Engineer: The target is a DNA-binding MarR family transcriptional regulator from Paenibacillus.

Target sequence: MTQTVPQHQVNDALFSFLQSIYLFEQREVERFHVDWNEVYLLQLLIRYPGMRISEISNRMRVKDFVTSRMVTKLEKAGLANRITSKTDKRVVEVFITSEGRAKIQSIEDFNYSTVSSSLHHYTPEQIHMLLHTIGQLDTLLNLKPEGEDQHDHNHTKS

Starting minibinder: SLFGAYLAKLFLIAFMIIMLGYLIKINEAAEEGDEEKYEKYKKLYEEMSELPKDFLENYERRMQ

Modelled complex:
Amino acid sequence: MTQTVPQHQVNDALFSFLQSIYLFEQREVERFHVDWNEVYLLQLLIRYPGMRISEISNRMRVKDFVTSRMVTKLEKAGLANRITSKTDKRVVEVFITSEGRAKIQSIEDFNYSTVSSSLHHYTPEQIHMLLHTIGQLDTLLNLKPEGEDQHDHNHTKS
Amino acid sequence: SLFGAYLAKLFLIAFMIIMLGYLIKINEAAEEGDEEKYEKYKKLYEEMSELPKDFLENYERRMQ
């Protein structure tokens, strides 16, 4: 006996996944004491050290005062520094610290170990399908990991 | 290295994509009247639906 899956059942499944992603993000904030915006900012600084606040704001698609507040929080946590430019004292450049790099590495290590330990519960077919799907994500959804996107060279006014 | 910070989240997204693919196959089988295909993808959907739960439980255990 075959029946089509009702649209509301599909929508419920989608909501359940989005809820799982949201709760996952909240658990990471609890463990690492940085939220996703702060992690993204730190990752941008790894890729593009010495950005000005306006350049960070453009990449993050937020206002300068939002970026400045985030940088201030990261400075207080020892994860980033503002450094006045030697060539123009009106220019402040932002750098990740060694502790900030270590924080990002800790997050990466934890995520990798979680995935690695989870794989023993999966069949080889499931593992292959998961890895294949992940490899297609940037194509399917036009997603790219931070720092691998080349379109940032087309600057818009900050 | 930037990819690695999102790896667990990418797995959750992959679960969602795969399960949606199975739902599409279930609907195709229902429209075709193909009972064997329908039961195949229904079973695959149900088996895959347990993986996100197991993944999140393991994640929570490791957070402790």

Analyst: All structures and binding effects here are computed, not measured.

Engineer: Round one makes the binder substitutions F3M, A14I, I18N and Y38F. On the target, position 14 touches Thr133 and Ile134, 18 touches Met129, Leu130 and Thr133, and 38 hydrogen-bonds to Gln3; 3 has no steady partner. The predicted consequence?

Analyst: Decline. No reliable pose emerges, so the cause is unclear. The starting sequence remains the working design.

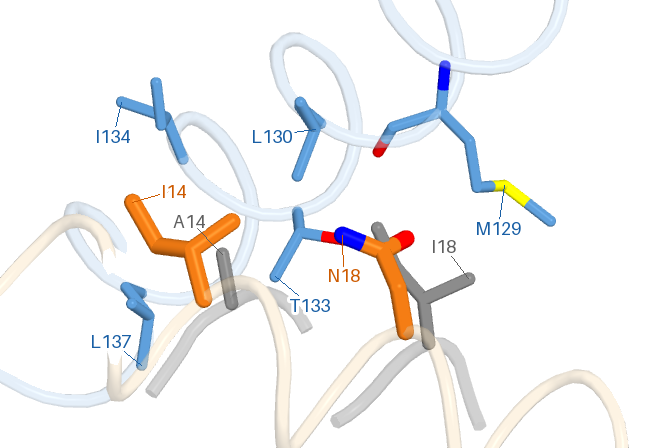
A14I and I18N near Leu130, Thr133 and Ile134, with old side chains gray, new ones orange and target residues blue. Here and below, any dashes link polar atoms that lie close in one sampled model; the text goes by what most predictions agree on, which may be fewer bonds.

Engineer: Next come K9M and Y59F. The lysine forms a salt bridge with target Glu25, and the tyrosine hydrogen-bonds to Glu28. What happens to predicted affinity?

Analyst: It rises, and both are kept. Those bonds disappear, but the methionine still touches target Trp36, and the phenylalanine lies against Phe24 and Phe110. These aromatic surroundings may prefer nonpolar partners.

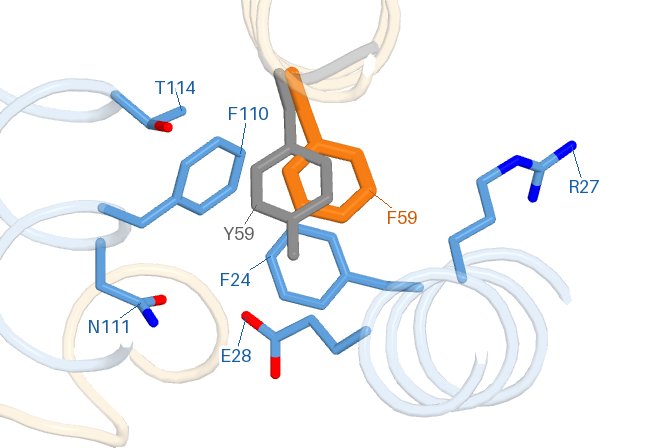
Y59F beside target Phe24, Glu28 and Phe110.

Engineer: F11V changes a ring contacting target Val115, Leu130, Leu131 and Ile134; R62T, an arginine bonded to Ser113. Does the modelled grip strengthen or weaken?

Analyst: It weakens, so both are dropped. Valine reaches only Val115, probably underfilling that hydrophobic patch, and threonine loses Ser113.

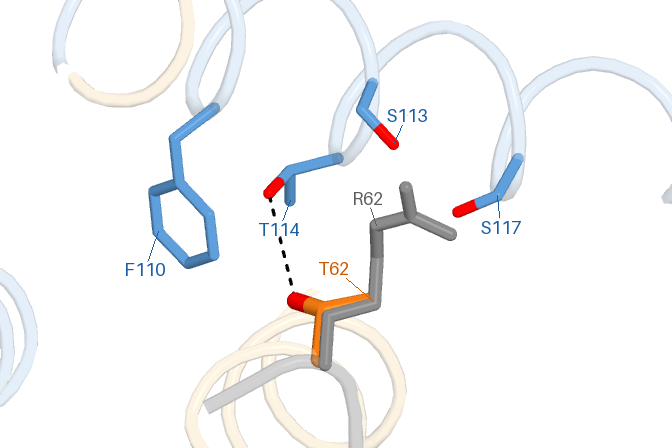
R62T beside target Phe110, Ser113 and Thr114.

Engineer: Take G4L, D54M, L56Y and N58R. Positions 4 and 56 graze the target, 54 hydrogen-bonds to its His121, and 58 to Thr114, Ser117 and Ser118. A predicted upgrade?

Analyst: No, a large downgrade, with no dependable pose. Added bulk or loss of the asparagine's bonds could be responsible.

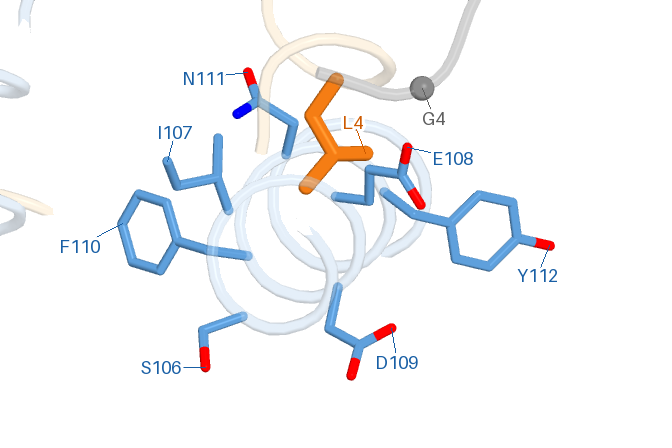
G4L overlaid on the earlier pose, near target Glu108 and Asn111.

Engineer: Y6H and D54Q replace a tyrosine bonded to the target backbone at Trp36 and Tyr40, and the aspartate at His121. True or false: predictions favor them over the working design.

Analyst: True, so both stay. Histidine touches Trp36 and hydrogen-bonds to target Gln43, while glutamine rests against His121. Binder Met9 also gains target Ile21 and Phe24, which may contribute.

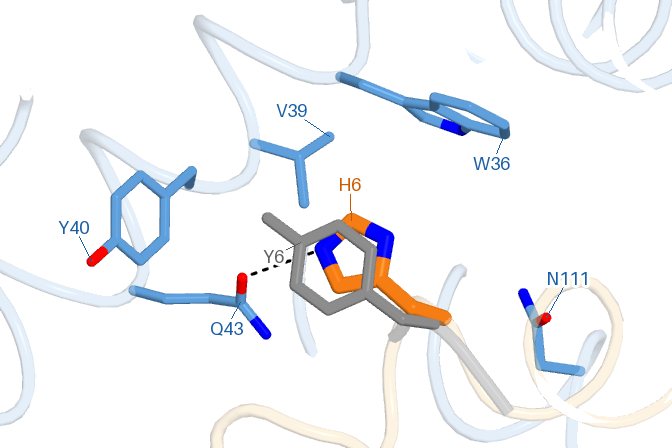
Y6H beside target Trp36, Tyr40 and Gln43.

Engineer: Now A5P, I17V and I18S. The alanine's backbone bonds to target Asn111; both isoleucines touch Thr133, and 18 also meets Met129 and Leu130. The prediction?

Analyst: Decline. Proline adds packing and serine hydrogen-bonds to Thr133, but the Met129 and Leu130 contacts go, and binder Leu10 loses target Ile134. The losses seem to outweigh the gains in this combination.

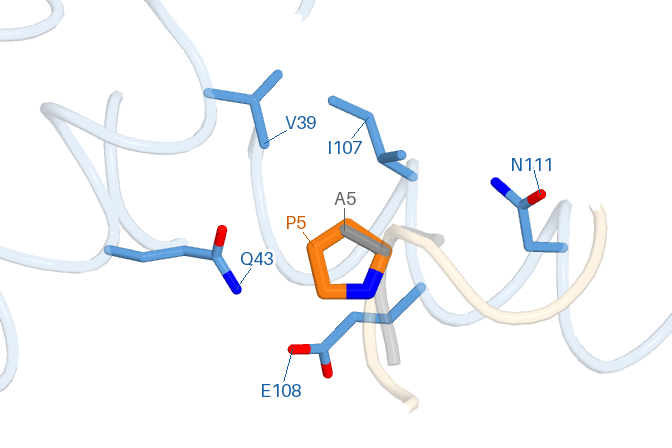
A5P among target Val39, Gln43 and Ile107.

Engineer: With M16V, A30H and E35T, the old methionine touches target Leu14 and Phe17, the alanine Thr2 through Thr4, and the glutamate Thr2. What do they do to expected affinity?

Analyst: Reduce it sharply. Valine keeps only Phe17, and positions 30 and 35 lose steady contact. Histidine may be too bulky beside the target's N-terminal loop.

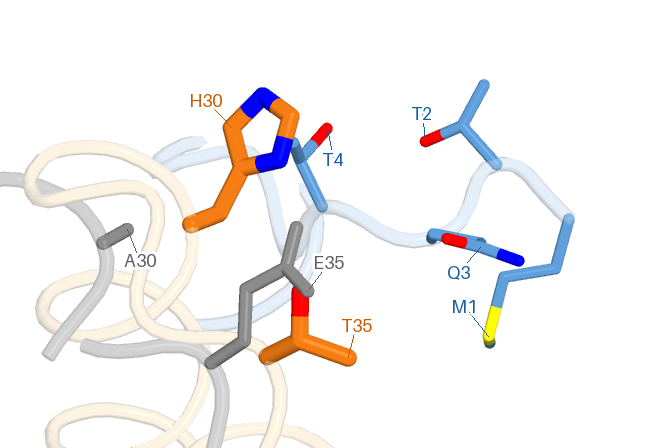
A30H and E35T near target Met1 through Thr4.

Engineer: Consider M9K, L51M and F59Y. Positions 9 and 59 both contact target Phe24, while 51 meets Tyr122 and Gln126. Is the computed grip stronger or weaker?

Analyst: Weaker, although lysine forms salt bridges with target Glu25 and Glu28. It loses Ile21, tyrosine loses Arg27 and Glu28, and position 51 keeps its partners. As in round two, packing appears more valuable here than charge pairing.

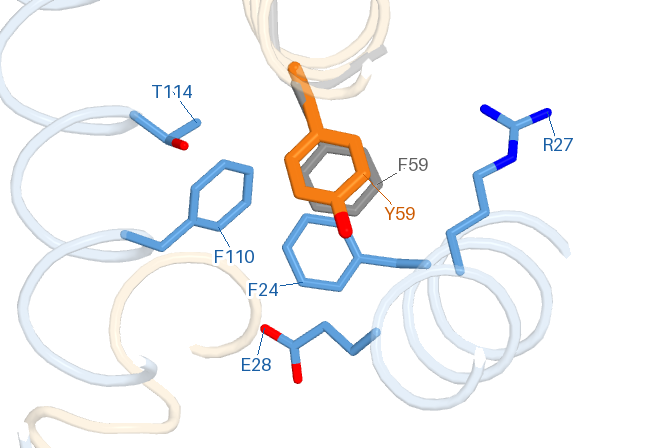
F59Y beside target Phe24, Arg27 and Glu28.

Engineer: What about G4H, A8Q, M16V and L20W? The glycine brushes target Asn111, the alanine meets Phe24 and Asn111, and the other two touch Leu14. An upgrade?

Analyst: No, a steep predicted downgrade, without a trustworthy pose. Three side chains grow, so crowding is plausible.

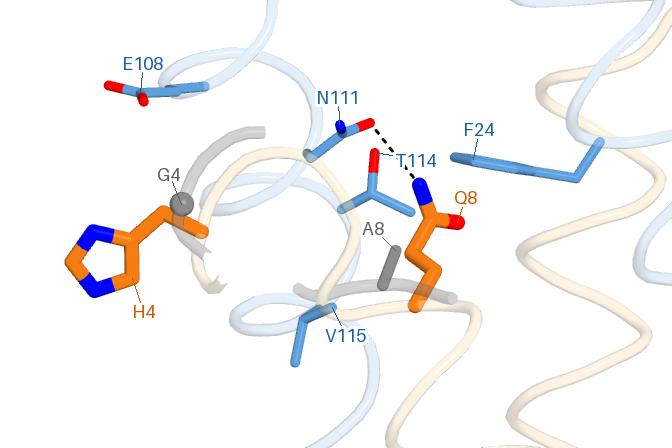
A8Q and G4H near target Phe24, Glu108 and Asn111.

Engineer: L10E and Q54I alter residues touching target Ile134 and His121, respectively. True or false: they would favor binding.

Analyst: False; they are predicted to disfavor it strongly. Both contacts persist, but backbone hydrogen bonds to target Gln43 and Asn111 vanish elsewhere. Glutamate's charge sits against Ile134 and Leu137, where shedding water is probably costly.

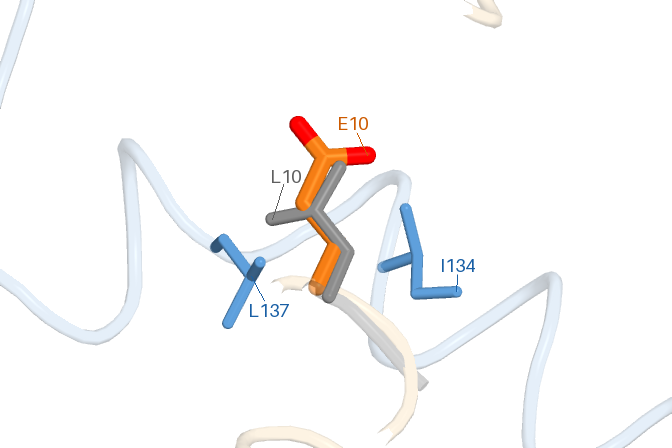
L10E beside target Ile134 and Leu137.

Engineer: Next are A5P, L7W, F15Q and I18S. The leucine touches target Tyr112 and Val115, and the phenylalanine Phe17, Tyr122 and Leu130; positions 5 and 18 start as in round six. A verdict on the predicted effect?

Analyst: Improvement. All four join the working design. Proline nestles against target Val39, Gln43, Ile107 and Glu108, tryptophan reaches Leu131, glutamine hydrogen-bonds to Tyr122, and serine touches Met129. A5P and I18S also appear in a losing round, so their companions evidently matter.

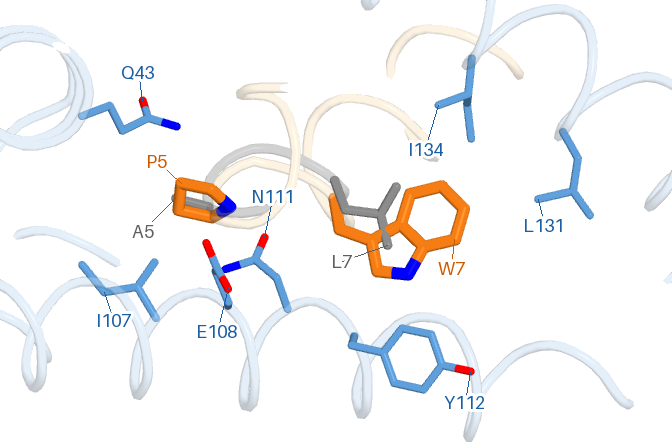
A5P and L7W near target Gln43, Tyr112 and Leu131.

Engineer: For S1H, L10D, L12H and N27H, the serine bonds to target Asp138, position 10 touches Ile134, 12 skims Phe24, and the asparagine bonds to Val5's backbone. How does modelled affinity respond?

Analyst: It falls greatly, and the binder cannot be placed reliably. Another acid beside Ile134 is a suspect, though not isolated.

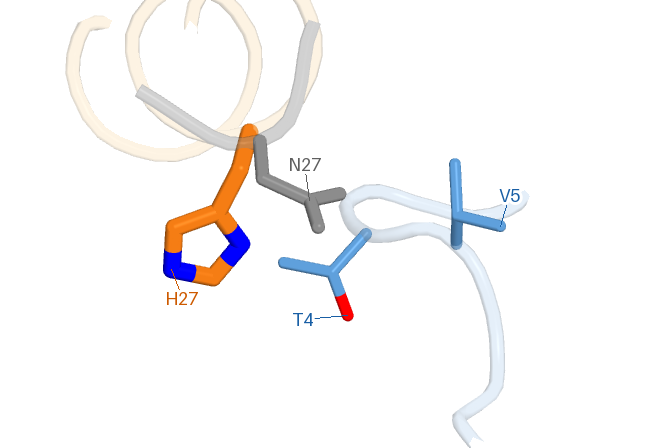
N27H overlaid on the earlier pose, near target Thr4 and Val5.

Engineer: Then F3K, H6Y and M19L. The phenylalanine now touches target Ile134 and Asp138, the histidine Trp36 and Val39, and the methionine nothing consistently. Do they strengthen or weaken the predicted grip?

Analyst: Strengthen it, and all are kept. Lysine lies against Asp138, plausibly helped by opposite charges. Tyrosine regains its bonds to the target backbone, and leucine finds no steady partner. Binder Met48 also picks up target Gln126 and Met129.

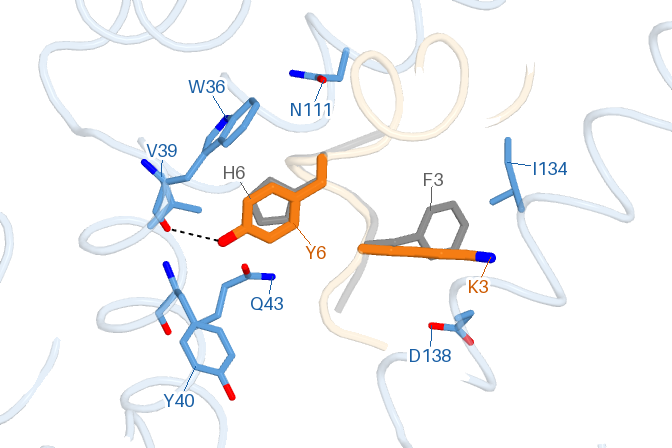
H6Y and F3K with target Trp36, Tyr40 and Asp138.

Engineer: Take F11I, I13L, A30Y and M48V. Position 11 contacts the patch around target Leu130, 13 meets Phe17 and Ile21, 30 the N-terminal loop, and 48 Gln126 and Met129. Is that an upgrade?

Analyst: No, a major predicted downgrade, lacking a credible pose. Losing the ring at 11 and enlarging 30 both echo earlier setbacks, and either could contribute.

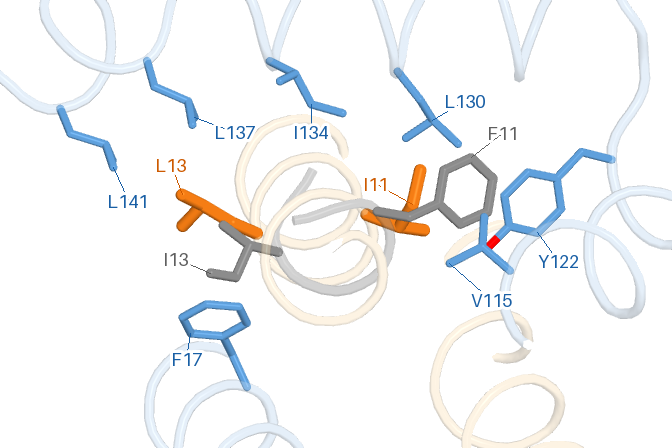
F11I and I13L near target Phe17, Val115 and Leu130.

Engineer: A8N and M16D replace an alanine against target Phe24, Asn111 and Thr114, and a methionine against Phe17. True or false: binding should benefit.

Analyst: False; it is predicted to suffer badly, with no convincing pose. Asparagine may not fit the alanine's space, and aspartate probably suits an aromatic neighbor poorly.

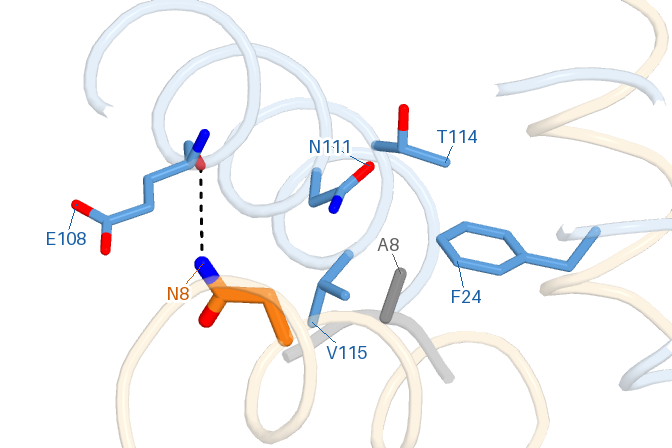
A8N among target Phe24, Asn111 and Thr114.

Engineer: Now W7F, Q15M, N27Q and R62Q. The tryptophan touches target Tyr112 and Leu131; position 15 hydrogen-bonds to Tyr122, 27 to Val5, and 62 to Ser113 and Thr114. Which direction does computed binding take?

Analyst: Steeply downward. Phenylalanine retains most contacts, but the bonds to Tyr122, Val5 and Thr114 disappear. A new one from position 62 to target Ser117 apparently cannot compensate.

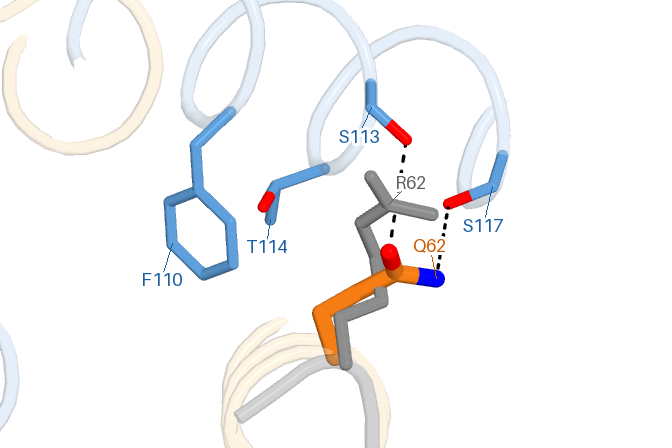
R62Q beside target Ser113, Thr114 and Ser117.

Engineer: Consider L2F, W7I, M16G and E35L. The leucine touches target Tyr40 and Gln43, the tryptophan Tyr112, Leu131 and their neighbors, the methionine Phe17, and the glutamate Met1. Your prediction?

Analyst: Improvement. All four carry forward. Phenylalanine keeps the same partners, isoleucine holds target Asn111, Tyr112 and Val115 but loses Leu131 and Ile134, and positions 16 and 35 make only glancing contact. The contacts do not readily explain the gain.

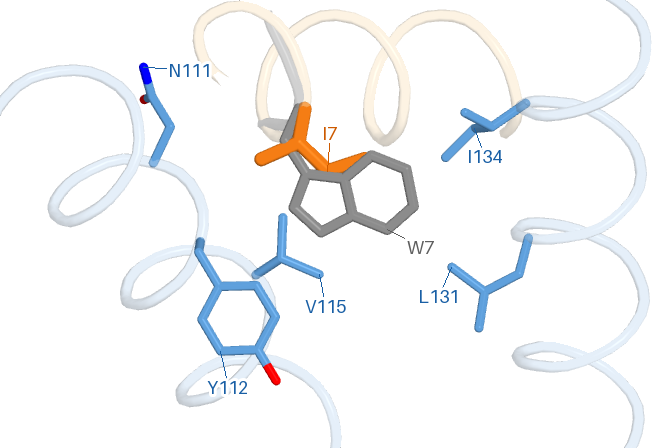
W7I near target Tyr112, Val115 and Leu131.

Engineer: Which design is best overall?

Analyst: That one, predicted to bind far better than the start: SFKGPYIAMLFLIAQGISLLGYLIKINEAAEEGDLEKYEKYKKLYEEMSELPKQFLENFERRMQ

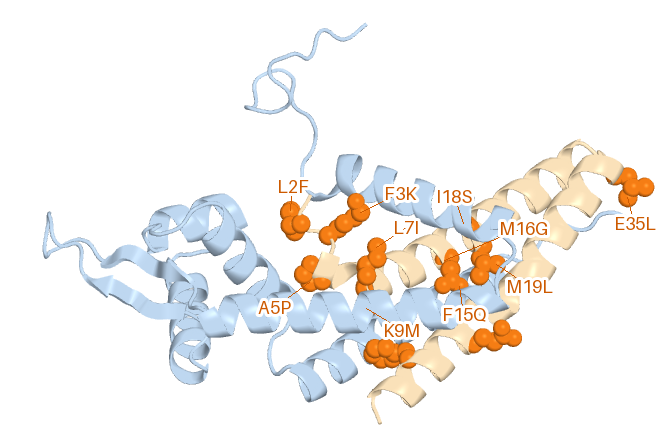
The final complex, with the target pale blue, the binder pale orange and changed side chains as orange spheres.

Engineer: What does this target want from a binder?

Analyst: The predictions favor a largely nonpolar first helix: binder Phe11 against target Val115, Leu130 and Ile134, leucine at 10 beside Ile134, and methionine at 9 against Ile21, Phe24 and Trp36. From the second helix, binder Phe59 meets target Phe24 and Phe110.

Around that core, they favor hydrogen bonds from binder Tyr6, Gln15, Asn27, Asn58 and Arg62, a lysine at 3 near target Asp138, and small alanines at 8 and 30. They disfavor acids at 10 or 16, bulk at 8 or 30, and losing the ring at 11. Because the substitutions always come in groups, each preference remains an inference.